Designing a minibinder against a helix-turn-helix protein

The binder covers a patch of helices and loops on a helix-turn-helix domain-containing protein from an uncultured Phascolarctobacterium species. The patch combines hydrophobic side chains, a largely polar loop and the start of the target's chain. Every structure and binding effect described here is computed, and none is measured.

The target sequence: MVSEKAAKVGSKIKYIRLVKQMSQREVAEKIGVNQASLSNIECGRSNCTLENLIGLSEALNCHVSDFFVDIDGEKEKSQKEQGLFSLTDFANALLSMKK

The 78-residue starting binder: SNMSPEERLAQFRSGVAQVKIGLRALKEKKFKYLPPDLLAYYIEIQLEIMEEVAPPGQEAVIEELKKMLAEAKAAVNN

Modelled complex:
């Protein structure tokens, strides 16, 4: 991994994509990158440009700042108090919606 | 898995470009997509990636960019 912080951002991108039920191919095509590049970004193996983050937020219908939740050891409790959710909260919301 | 030397160089160069883009946005107070603290944090991520993938001899480039970040953060705060 090139950076723990980059891996956390990539993991958050992946989680939001899965919550929105979108494939890597679909999202990669929407932002103009190949699927391997998106996979590397999600795994933290390669950098995500600011332009890519903006495109991802548009493709996933979220805010760019959503990719930075729980970074730098911010407490999940603090994020919940601000109306933000942990990755577990996103998974639970997805499961509720599918029912 | 193992990143090739060519991929490492590409990541380093991408990081340099992204740091410069972020620094310009900080200095010009262009916060449409990220508030200044998160934009600075994004730049720090780029610098960390650059440190991990840097070819030999790039220490001075990285240190100069870190100095520029400190200056840009000060300029935003006045």
């Amino acid at each position: 991994m090139v950076s723990e912080k980059a891996a956390k951002v990539g993991s958050k991108i992946k989680y939001i994509r899965l919550v929105k039920q979108m494939s890597q191919r679909e999202v990669a095509e929407k932002i103009g990158v190949n699927q391997a590049s998106l996979s590397n970004i999600e795994c933290g193996r390669s950098n995500c440009t600011l332009e890519n983050l903006i495109g991802l937020s548009e493709a996933l219908n979220c805010h760019v700042s959503d990719f930075f939740v729980d970074i730098d050891g911010e407490k999940e409790k603090s994020q919940k108090e601000q109306g933000l959710f942990s990755l577990t909260d996103f998974a639970n919301a997805l499961l509720s919606m599918k029912k | 898995s193992n990143m090739s030397p060519e991929e490492r160089l590409a990541q380093f160069r991408s990081g340099v470009a992204q740091v410069k883009i972020g620094l310009r946005a900080l200095k010009e107070k262009k916060f449409k997509y990220l508030p200044p603290d998160l934009l600075a944090y994004y730049i720090e991520i780029q610098l960390e990636i650059m440190e991990e993938v840097a070819p030999p001899g790039q220490e001075a480039v990285i240190e100069e960019l870190k100095k520029m970040l400190a200056e840009a953060k000060a300029a935003v705060n006045n």

The binder meets the target through two helices and nearby loops. Each round makes replacements in the reference, meaning the best design so far, which is initially the starting binder.

Do Q11N and Y33R make this a weaker binder? In helix 1, Q11 touches target S46 and hydrogen-bonds to the N47 backbone, while the loop residue Y33 rests on target I54 and V64. Yes, predicted binding is weaker. R33 keeps I54 and forms salt bridges with target E51 and E58, but leaves V64, and the shorter N11 has no steady partner. The new charge pairs apparently do not repay the losses.

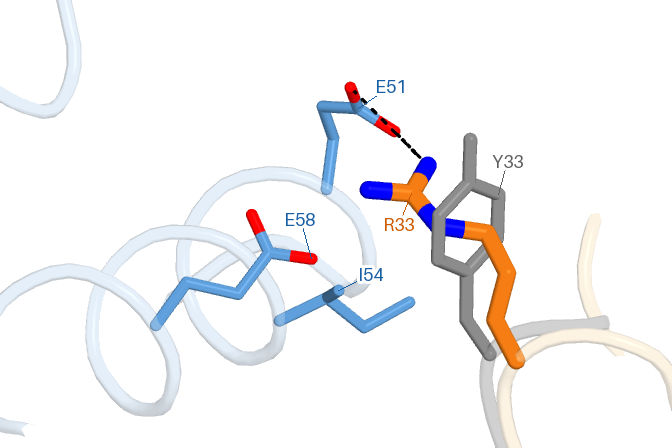
Y33R beside target E51, I54 and E58, with the old side chain gray, the new one orange and target residues blue, as in all close-ups. These views use one predicted model apiece and draw its polar contacts as dashes; the text goes by what most predictions agree on, which may be fewer bonds.

What are I21V, Y33D and Y42F likely to do to binding? I21 grazes target L50, and Y33 covers target I54 and V64. In helix 2, Y42 lies against target T49, L50, L53 and F68 and hydrogen-bonds to the C48 and L50 backbone. They likely diminish it. V21 and D33 make no lasting contact, and F42, lacking the hydroxyl, loses the hydrogen bonds as well as F68. Any of these losses could contribute.

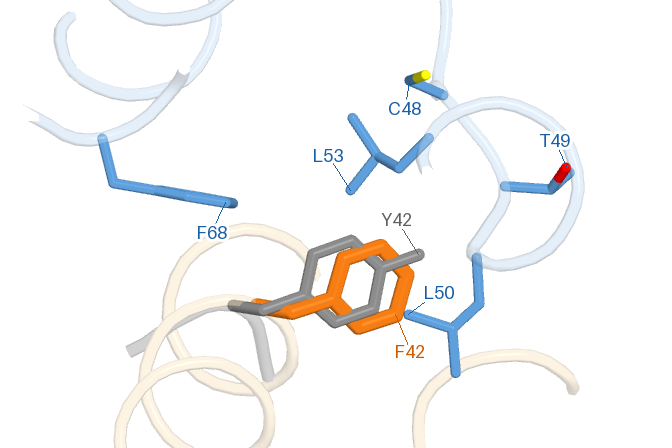
Y42F among target C48, T49, L50, L53 and F68.

If the reference acquires Q11N, Q18D and L38Y, which way does binding move? Q11 holds target S46 and N47, Q18 in helix 1 touches target T49 and bonds to the L50 backbone, and L38 in helix 2 meets target S65 and F68. Sharply downward, most likely. The complex cannot be modelled with confidence, so the cause is uncertain, though shortening both glutamines may put their backbone partners out of reach.

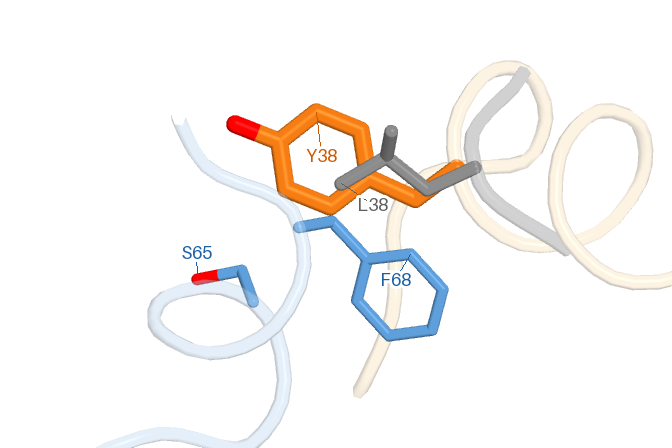
L38Y near target S65 and F68.

If we make E48A and V53L in helix 2, do we lose affinity? E48 hydrogen-bonds to target S3 and forms a salt bridge with K5, while V53 brushes target V2. Yes, predicted affinity falls steeply, and no reliable binding arrangement emerges. Alanine can make neither polar interaction, but its effect cannot be separated from that of the larger leucine.

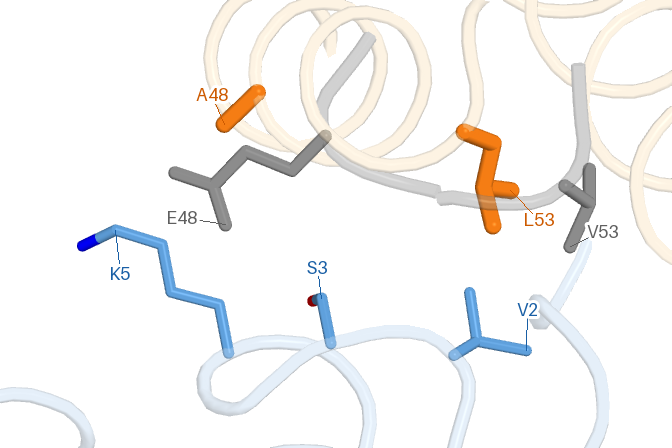
E48A and V53L near target V2, S3 and K5.

Were the binder to carry Y41L, how would it fare? Y41, in helix 2, leans on target K5, F68 and I71. Likely better than the reference, and this variant takes its place. L41 keeps F68 and I71 but leaves K5, against which binder E48 also stops packing. Leucine suits these hydrophobic partners, although the contacts alone do not explain the gain.

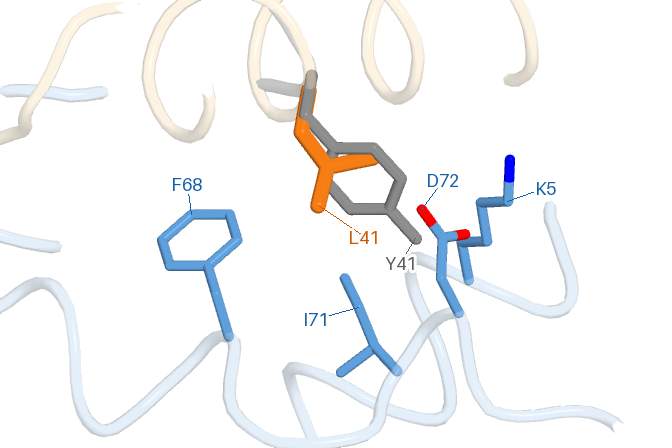
Y41L with target K5, F68, I71 and D72.

Do M3N, Q11M and L38D weaken the binder? The loop residue M3 touches target R45, Q11 meets target S46 and N47, and L38 sits against target S65 and F68. No, predicted binding is stronger, and all three replacements carry forward. M11 spreads over target V2, A6 and S46, whereas N3 only skims target M1 and D38 skims S65 and F68. Methionine's flexible, nonpolar reach is a plausible reason, but it is not tested alone.

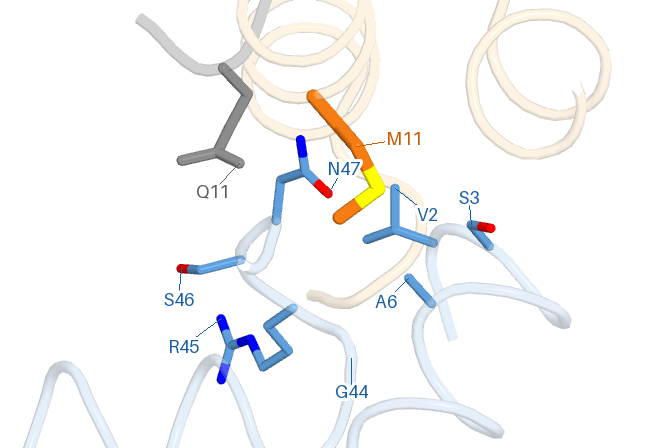
Q11M with target V2, S3, A6 and the G44 to N47 loop.

What are L41Y and Y42W likely to do to binding? L41 now rests on target F68, and Y42 has its backbone hydrogen bonds and its place against target T49, L50, L53 and F68. They likely enhance it, and the pair enters the reference. W42 gives up those bonds but fits against target V9, C48, L53 and F68. The restored Y41 touches target F68 and V69 and hydrogen-bonds to D72. The larger indole may fill the hydrophobic site better, and the best residue at 41 may depend on its neighbors.

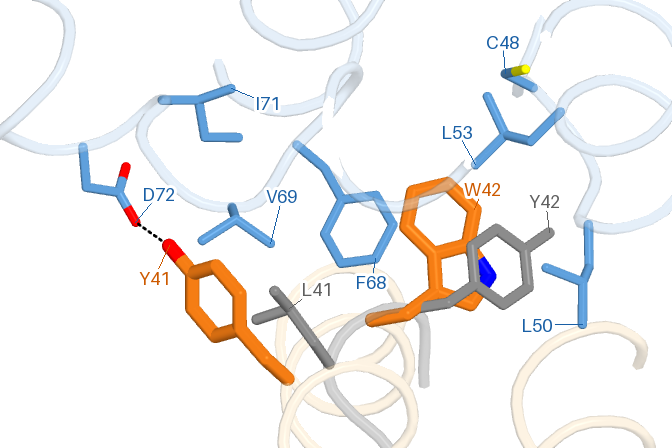
Y42W and L41Y with target C48, L53, F68, V69 and D72.

Suppose the reference takes on G15K, D38L and W42F: where does binding go? G15 in helix 1 barely meets target N47, D38 now hydrogen-bonds to target S65, and W42 fills its hydrophobic site. Far downward, most likely, with no dependable model of the complex. Lysine may crowd the loop, leucine cannot keep the hydrogen bond, and phenylalanine offers less surface than tryptophan.

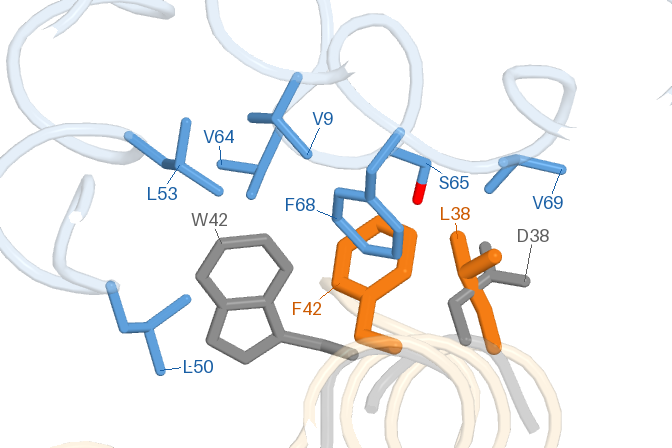
W42F and D38L near target V9, L53, S65 and F68.

Do we lose affinity by making R8A, M11S and E48D? R8 in helix 1 touches target V2, M11 spans target V2, S3, A6, S46 and N47, and E48 pairs with target K5. Yes, the predicted drop is large. D48 keeps the salt bridge, but A8 and S11 have no steady partners, and binder E7 and S14 also lose interactions. This suggests that helix 1 needs side chains long enough to reach the target.

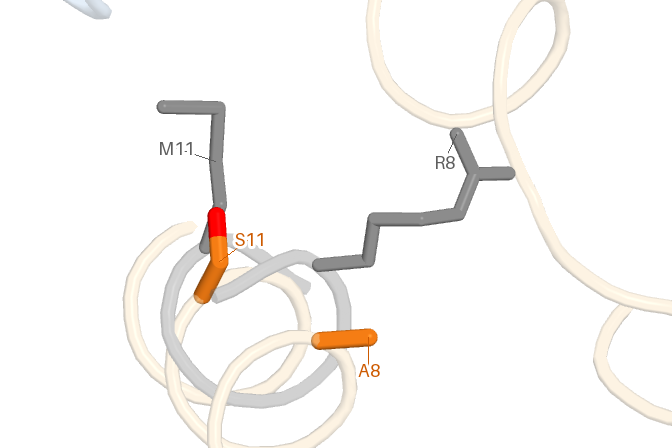
M11S and R8A, with no target residue close enough to be drawn.

How would a binder carrying M11L, Q18F and Y41W fare? M11 bridges the target's first residues and its polar loop, Q18 bonds to the target L50 backbone, and Y41 bonds to target D72. Likely far worse than the reference. Its placement on the target is uncertain. Phenylalanine cannot replace the glutamine's hydrogen bond, and branched leucine or bulky tryptophan may also fit poorly.

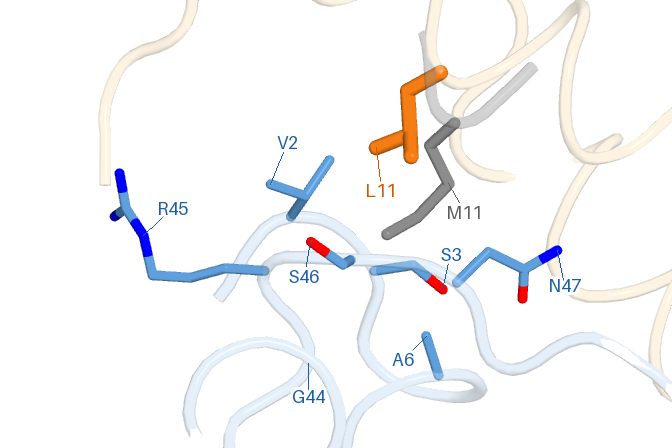
M11L near target V2, S3, A6, S46 and N47.

Does W42L make this a weaker binder? W42 nestles against target V9, C48, L53 and F68. Yes, much weaker by prediction, with no trustworthy bound structure. Since this replacement comes alone, it points directly to position 42. Hydrophobicity seems insufficient here, and leucine is probably too small to span the site.

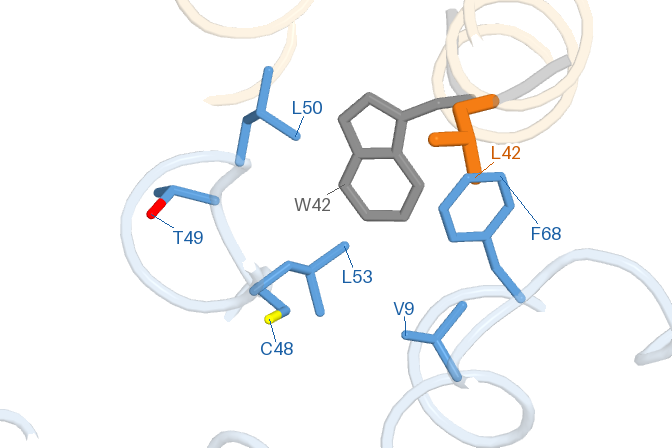
W42L among target V9, C48, L53 and F68.

What are M11K, W42F and Q46L likely to do to binding? M11 covers target V2, A6 and nearby residues, W42 sits against target L53 and F68, and Q46 in helix 2 hydrogen-bonds to target N47. They likely diminish it greatly, leaving the binder without a clear position. A charge beside nonpolar residues, a smaller ring and a lost hydrogen bond are all possible causes.

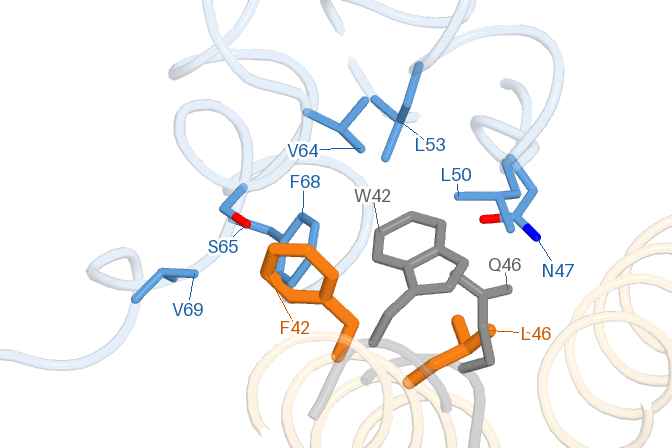
W42F and Q46L near target N47, L50, L53 and F68.

With G15L and D38W added to the reference, which way does binding move? G15 lies just beside target N47, and D38 bonds to target S65. Most likely a long way down, and the modelled complex is unreliable. Both replacements add bulk and may prevent a close approach. Every variant that enlarges G15 fares badly, though none isolates it.

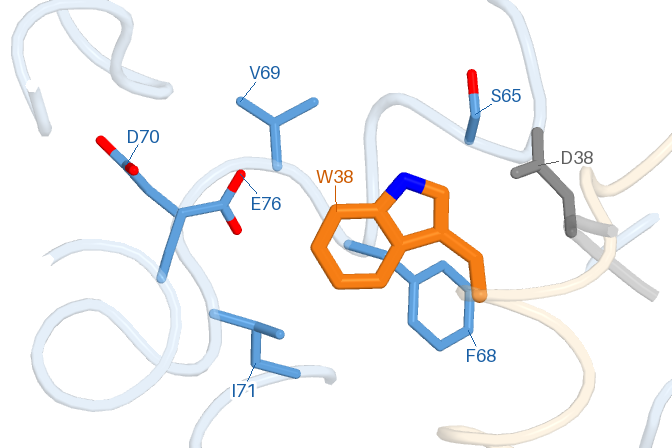
D38W near target S65, F68 and V69.

If we make Y41W on its own, do we lose affinity? Y41 touches target F68 and V69, with a hydrogen bond to D72. Yes, predicted affinity falls a great deal. W41 lies against target F68, I71 and K75, but the D72 bond disappears, as does the bond from binder D38 to target S65. Since the smaller leucine does well here in an earlier background, excess bulk may matter as well as the missing hydroxyl.

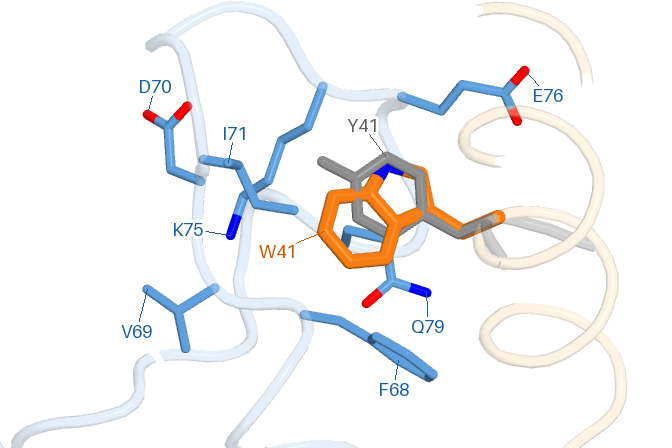
Y41W with target F68, V69, I71 and K75.

Were the binder to carry L39N and Q46L, how would it compare? L39 in helix 2 lightly touches target L50, and Q46 bonds to target N47. Likely much worse than the reference, with no convincing fit to the target. Leucine removes the amide that serves N47, while asparagine is a poor helix former and an unpromising neighbor for L50. Either could be responsible.

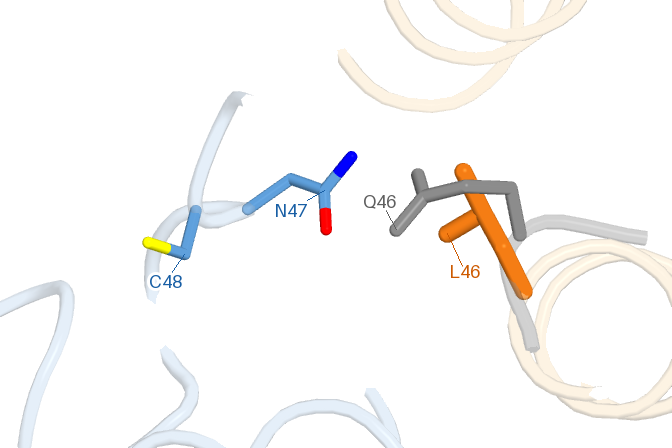
Q46L beside target N47 and C48.

Do Y41L and I45D make the binder weaker? Y41 engages target F68, V69 and D72, and I45, one helical turn away, presses on target K5, F68 and I71. Yes, it is predicted to be far weaker, and its bound position is unresolved. Burying aspartate against F68 and I71 is a likely cost. Y41L helps earlier, but that is before W42 arrives, so it cannot be cleared here.

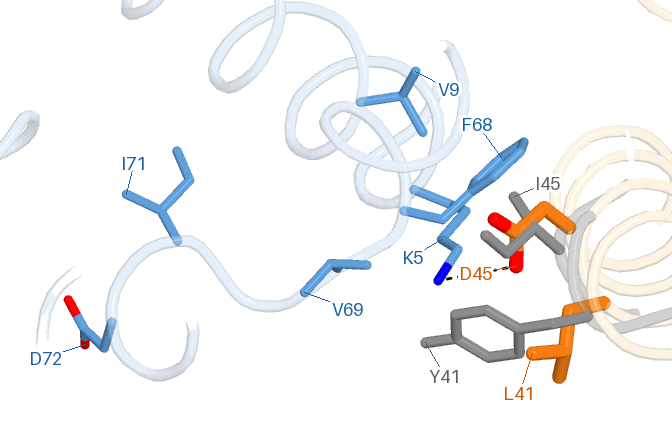
I45D and Y41L near target K5, F68, I71 and D72.

The best design overall comes from the round that makes L41Y and Y42W. It differs from the start by M3N, Q11M, L38D and Y42W, has a confidently modelled interface and is predicted to bind far better.

Its sequence: SNNSPEERLAMFRSGVAQVKIGLRALKEKKFKYLPPDDLAYWIEIQLEIMEEVAPPGQEAVIEELKKMLAEAKAAVNN

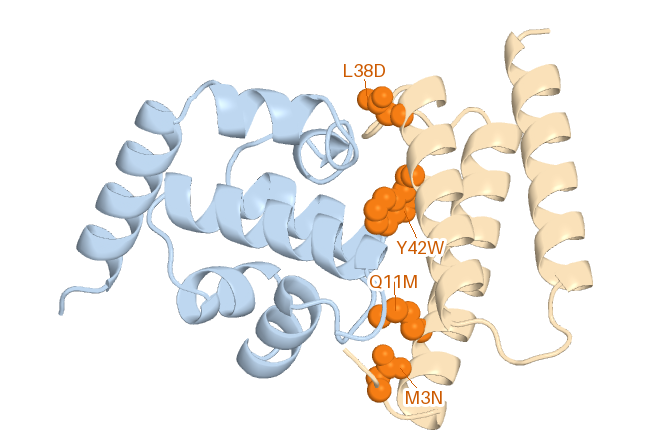
The whole final complex, with the target pale blue, the binder pale orange and side chains that differ from the start as orange spheres.

For this target, the predictions favor a large aromatic at binder position 42, with tryptophan against target V9, C48, L53 and F68. Around it they favor hydrophobic cover from binder Y33, L34 and I45, and tyrosine at 41 to reach target D72, although leucine serves well alongside Y42. The best-supported warnings, each from a lone replacement, are against leucine at 42 and tryptophan at 41.

The remaining preferences rest on combined replacements and are less certain. The predictions favor a long, flexible, nonpolar side chain at 11, glutamines at 18 and 46 for the target's L50 backbone and N47, a small polar residue at 38 for target S65, and an acid at 48 for target K5. They argue against bulk at 15 or 38, short side chains at 11, and charge at 33 or 45.